Scientist: The target is retinol binding protein 7: MPADLSGTWNLVSSDNFEGYMLALGIDFATRKIAKLLKPQKVIEQNGDSFTIHTNSSLRNYLVKFKVGEEFDEDNKGLDNRKCKSLVTWDNDRLTCVQKGEKKNRGWTHWIEGDELHLEMFCEGQVCKQTFQRA

The starting binder is a nanobody: QVQLQESGGGLVQPGGSLRLSCAASGDVFSIQIIGWYRQSPGKQRELVATIQPDGSTMHVYSVKGRFTISRENAKNAWYLQMNSLKPEDTGVYYCHALLSMTSGSWGQGTQVTVSS

Where do they meet?

Colleague: Every structure and binding outcome here is computed, not measured. Numbering runs sequentially along each chain, without an antibody scheme. The target offers a largely nonpolar helical face, including A29, T30, I33 and A34, beside loops carrying S57, L58, G77 and L78. The binder's CDR3 reaches both helix and loops, its own I33 in CDR1 meets target I33 and L58, and its framework residues Y37 and W106 rest against target A29.

Scientist: Tell me what L98E+T102Q, both in CDR3, does to the interaction.

Colleague: It is predicted to loosen it greatly. In the starting design, binder L98 lies against target T30, I33 and L58, and binder T102 touches target G77. The variant has no reliable pose, so its contacts are unknown. Burying a charge in that greasy patch may be costly, but the two mutations can't be separated.

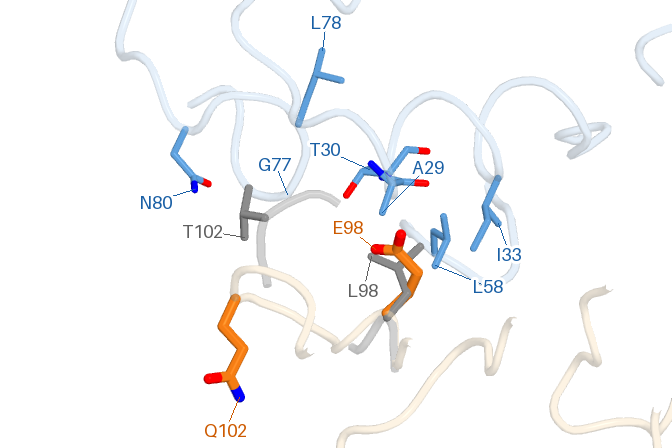
L98E+T102Q laid onto the starting pose near target T30, I33, L58 and G77, with old side chains gray, new ones orange and target residues blue. In every panel, a dashed line is a polar contact in that particular model; some don't hold up in repeat predictions, and the text doesn't count them.

Scientist: Is L98R+T102N an upgrade or a downgrade from the parent sequence, meaning our best so far?

Colleague: A large predicted downgrade, so the starting design stays. Again no dependable pose emerges. Position 98 may dislike either charge, though the asparagine could also contribute.

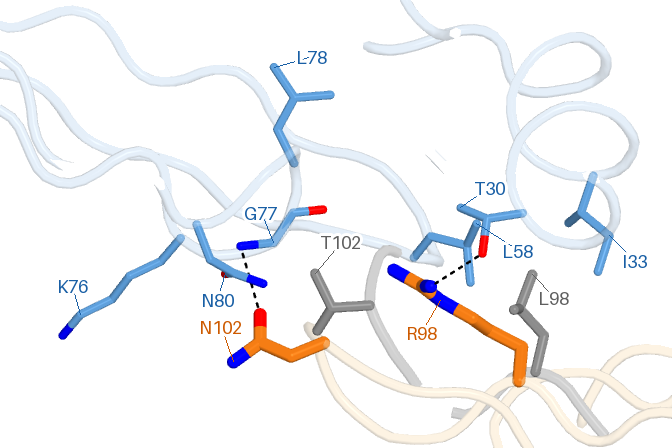
L98R+T102N near target T30, I33, L58 and G77.

Scientist: What happens to binding if we go with M101F+T102S?

Colleague: It is predicted to improve, and this becomes the parent sequence. Binder M101 sits among target T30, A34, L58, R59, G77 and L78. Phenylalanine keeps those neighbours, reaches target F17 and M21, and forms a backbone hydrogen bond with target G77. Its ring plausibly fills a hydrophobic pocket more fully. Binder S102 trades threonine's contact with target G77 for a hydrogen bond to target N80. Elsewhere, binder Q52 and P53 engage target S57, and binder L47 meets target I33. The credit belongs to the pair.

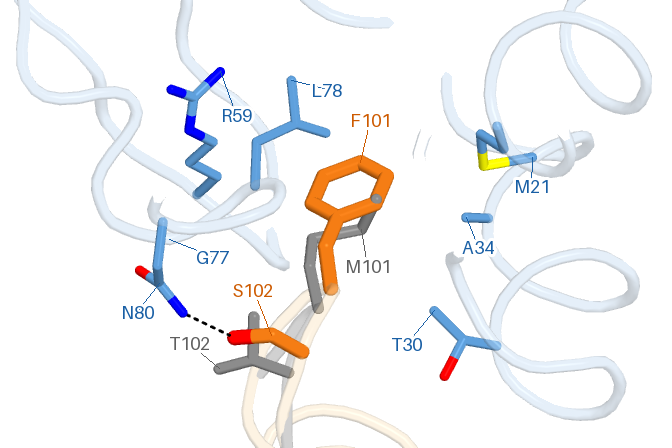
M101F+T102S among target M21, A34, R59, G77 and N80.

Scientist: What does I33T, in the binder's CDR1, do to the interaction?

Colleague: It loosens the modelled interaction sharply. The isoleucine touches both I33 and L58 of the target, while threonine reaches only the former. Binder Q52 also loses its hydrogen bond to target S57. A smaller, more polar side chain seems unable to bridge the two hydrophobic residues.

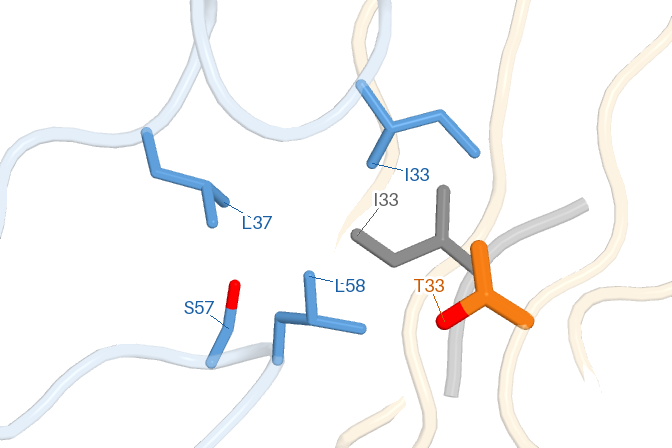
Binder I33T beside target I33, L37, S57 and L58.

Scientist: How should we rate M58I+S100N against the parent sequence?

Colleague: As essentially a lateral move in the predictions, so it isn't kept. In CDR2, isoleucine firms up a glancing contact with target L36. In CDR3, serine only brushes target T30, L58 and G77, whereas asparagine settles against G77. These may be peripheral contacts where closer packing buys little.

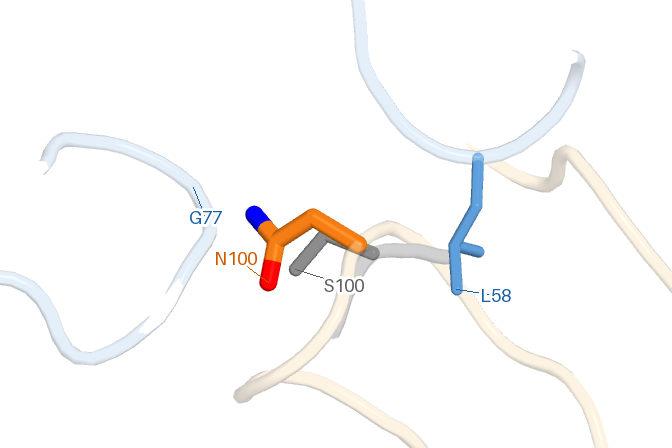
S100N near target L58 and G77.

Scientist: What happens with F101L+S102T?

Colleague: Predicted binding gets much weaker. Leucine gains a hydrogen bond to target T30 but loses the ring's contacts with target F17, M21, A34 and L78, plus the backbone bond to G77. Threonine preserves the bond to target N80. That points toward an underfilled pocket, although this round doesn't isolate the leucine.

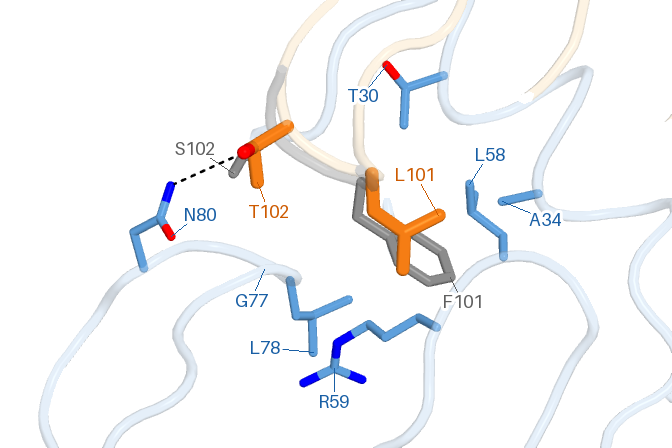
F101L+S102T among target T30, L58, G77, L78 and N80.

Scientist: Say what Q52V+M58L, both in CDR2, does to the interaction.

Colleague: It is expected to loosen it considerably. Valine still touches target S57 but cannot replace glutamine's side-chain hydrogen bond. The new leucine rests on target L36, and the pose shifts, moving binder P53 from target S57 to target L58. The lost bond may help position the loop, but either mutation could be responsible.

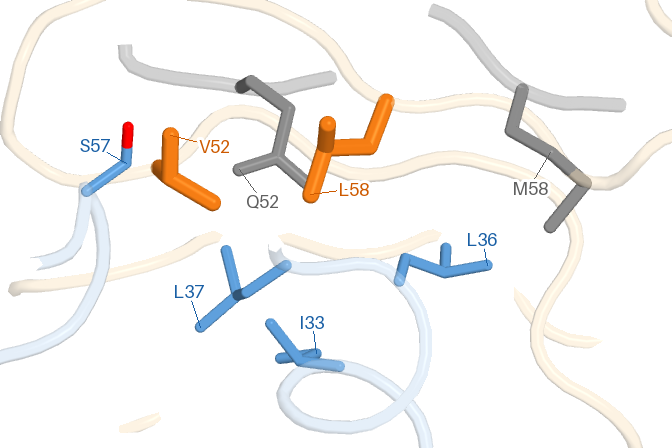
Q52V+M58L near target I33, L36, L37 and S57.

Scientist: Should M58L+L98R count as a step up or down?

Colleague: A long step down in predicted binding. Binder L98's packing against target T30, I33 and L58 gives way to no trustworthy pose at all. M58L still allows a pose in the previous round, so suspicion falls on the charged arginine.

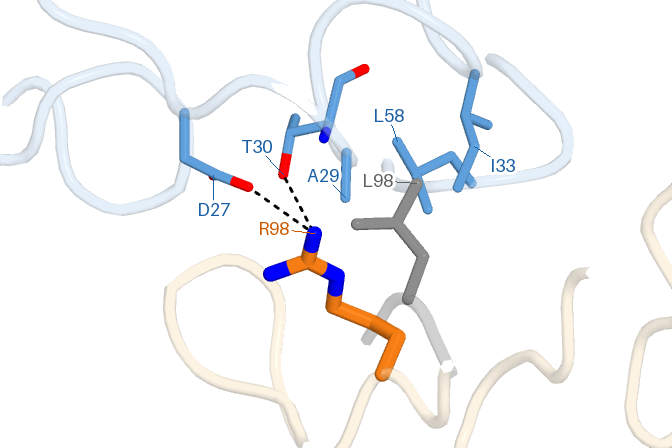
L98R near target A29, T30, I33 and L58.

Scientist: And if we go with S56T+L98A?

Colleague: Computed binding improves, and both mutations enter the parent sequence. Binder position 56, in CDR2, has no consistent target contact before or after. Alanine at 98 only grazes target I33 and L58, where leucine packs against both and T30. The contacts don't explain the gain. Perhaps a small, uncharged side chain eases crowding, or threonine helps shape CDR2.

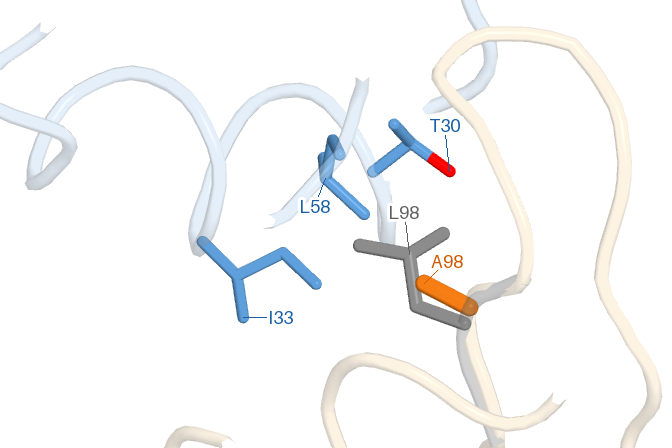
L98A beside target T30, I33 and L58.

Scientist: What does F101W do to the interaction?

Colleague: It loosens it markedly in the model. Tryptophan retains phenylalanine's contacts and adds target I26 and T30, while binder T50 loses touch with target I33. The larger ring may be too bulky to sit comfortably, so touching more residues needn't mean fitting better.

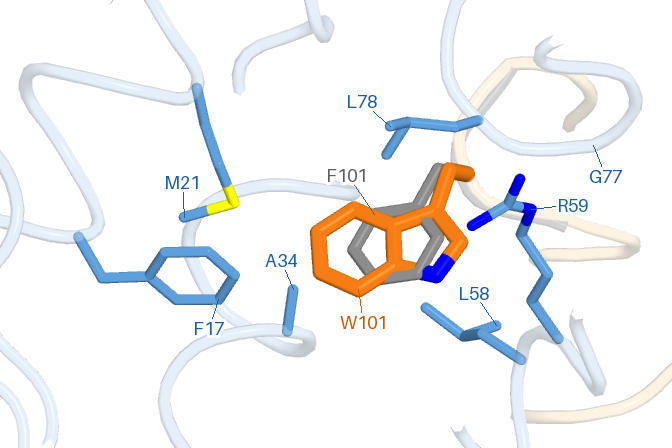
F101W among target F17, M21, A34, L58 and G77.

Scientist: Is the binder's I33M+A98D an upgrade or a downgrade?

Colleague: A severe predicted downgrade. In the parent sequence, binder I33 contacts target I33, S57 and L58, and binder A98 skims the same patch. The variant can't be placed with confidence. Aspartate fits the pattern of charge faring poorly at 98, though swapping branched isoleucine for flexible methionine may also cost something.

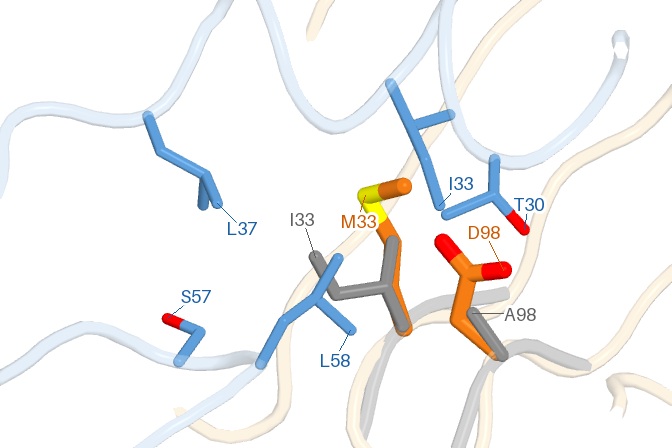
I33M+A98D laid onto the parent sequence's pose near target T30, I33, S57 and L58.

Scientist: What happens to binding with P53E+F101L?

Colleague: It is predicted to get far weaker. In CDR2, proline leans on target S57, while glutamate finds no lasting partner. Leucine at 101 hydrogen-bonds to target T30 and L58 but gives up target F17, M21, G77 and L78, and binder S102 loses its bond to target N80. Both loops lose contacts, so both mutations may matter.

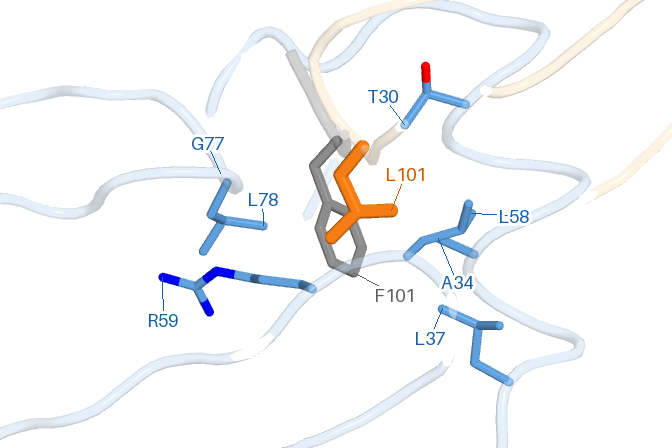
F101L, from P53E+F101L, near target T30, A34, L58 and R59.

Scientist: Tell me what L99I does to the interaction.

Colleague: Nothing notable; the modelled interaction holds, and the parent sequence stays. Either side chain at this CDR3 position only just reaches target L58, which probably leaves little for a change in branching to affect.

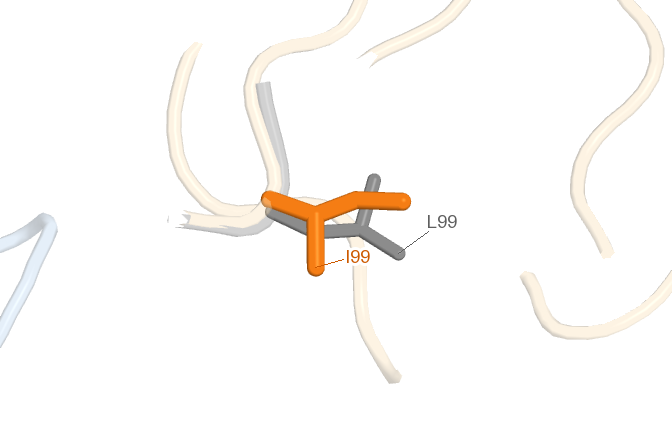
L99I, with no target residue close enough to be drawn.

Scientist: Where does Q32K stand against the parent sequence?

Colleague: It is a predicted upgrade and is carried forward. This CDR1 residue moves from touching target S57 as glutamine to lying against target L58 as lysine. No salt bridge appears, so the benefit may come from lysine's long hydrocarbon stem covering the leucine.

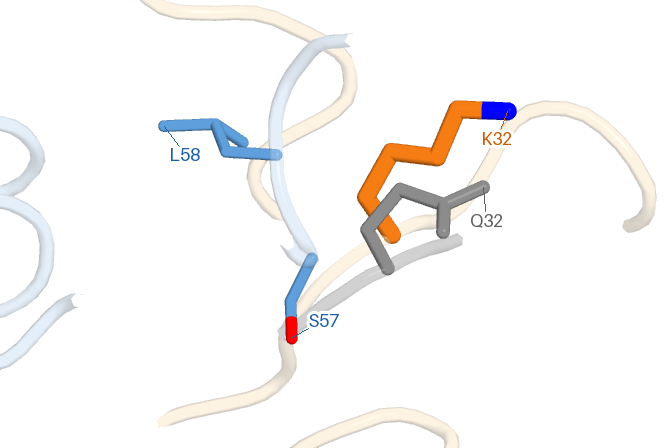
Q32K beside target S57 and L58.

Scientist: What happens if we take F101L alone?

Colleague: Expected binding gets much weaker. Leucine stays near target A34, L58, R59, G77 and L78 and picks up T30, but loses F17, M21, L37 and the backbone bond to G77. This isolates a mutation previously seen only in pairs. Being hydrophobic is apparently not enough here without phenylalanine's reach and flat shape.

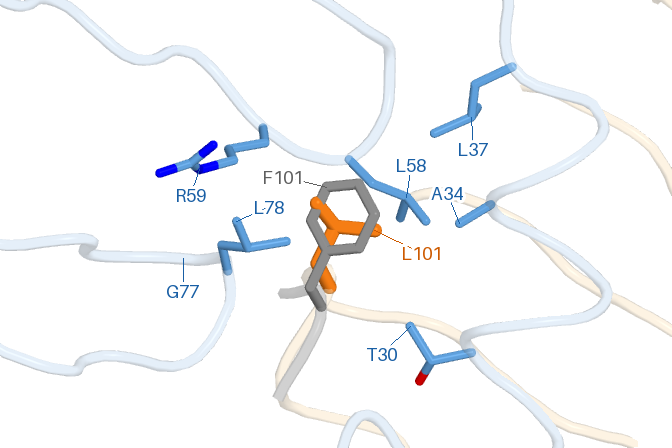
F101L among target T30, A34, L37, L58 and G77.

Scientist: What does the binder's M58E do to the interaction?

Colleague: It is predicted to loosen it. Glutamate touches target L36 just as methionine now does, while binder L47 loses contact with target I33. A carboxylate is probably a poorer neighbour for leucine than a nonpolar side chain is.

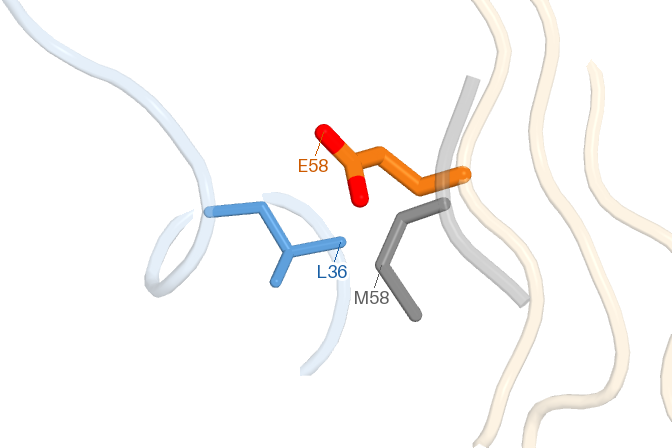
M58E beside target L36.

Scientist: Would you call H96M a step up or down?

Colleague: Neither; predicted binding is roughly unchanged, and the mutation isn't adopted. Histidine and methionine at this CDR3 position both sit against target A29, suggesting that the contact doesn't depend on histidine's ring or polarity.

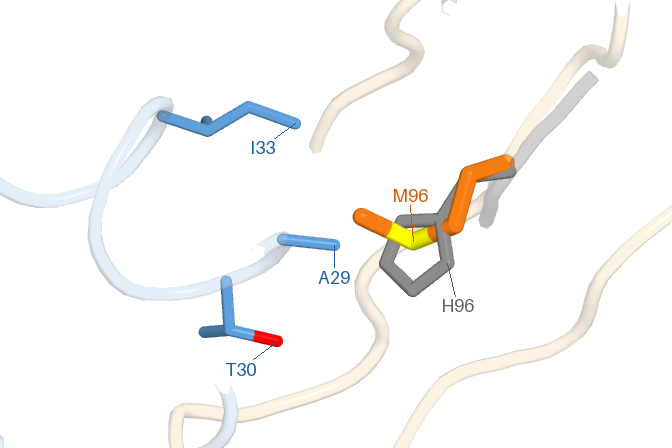
H96M near target A29, T30 and I33.

Scientist: Which design comes out best overall?

Colleague: The one carrying Q32K+S56T+L98A+M101F+T102S. It is predicted to bind far better than the start, with a confidently modelled interface: QVQLQESGGGLVQPGGSLRLSCAASGDVFSIKIIGWYRQSPGKQRELVATIQPDGTTMHVYSVKGRFTISRENAKNAWYLQMNSLKPEDTGVYYCHAALSFSSGSWGQGTQVTVSS

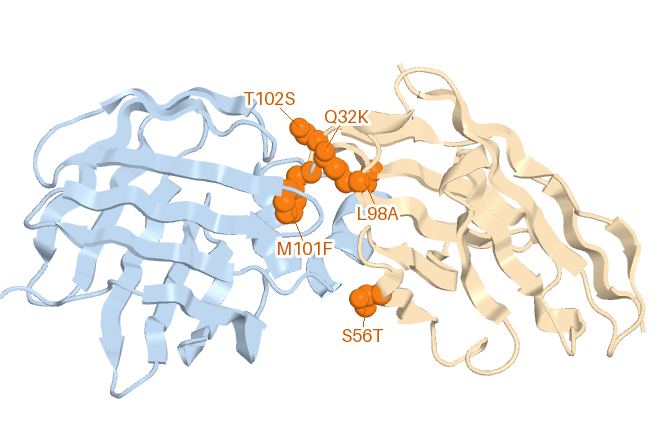
The whole final complex, with the target pale blue, the binder pale orange and side chains that differ from the start as orange spheres.

Scientist: So what does this target want from a binder?

Colleague: The predictions favor phenylalanine at binder position 101, reaching target F17 and M21 while its backbone bonds to target G77. Next to it, a small polar serine at 102 hydrogen-bonds to target L78 and N80. They favor isoleucine at binder 33 across target I33 and L58, lysine at 32 against that same leucine, and an uncharged residue at 98, where alanine does best in company with T56. The best design also keeps binder Q52 and P53 on target S57, a nonpolar residue at 58 on target L36, and framework Y37 and W106 on target A29.

On the binder, the predictions argue against leucine or tryptophan at 101, threonine at 33 and glutamate at 58. Charge at 98, valine at 52 and glutamate at 53 also look unfavorable, though that evidence comes only from paired mutations. Positions 96 and 99 tolerate the nonpolar swaps tried. Overall, side chains that match the site's shape and polarity appear to matter more than extra contacts.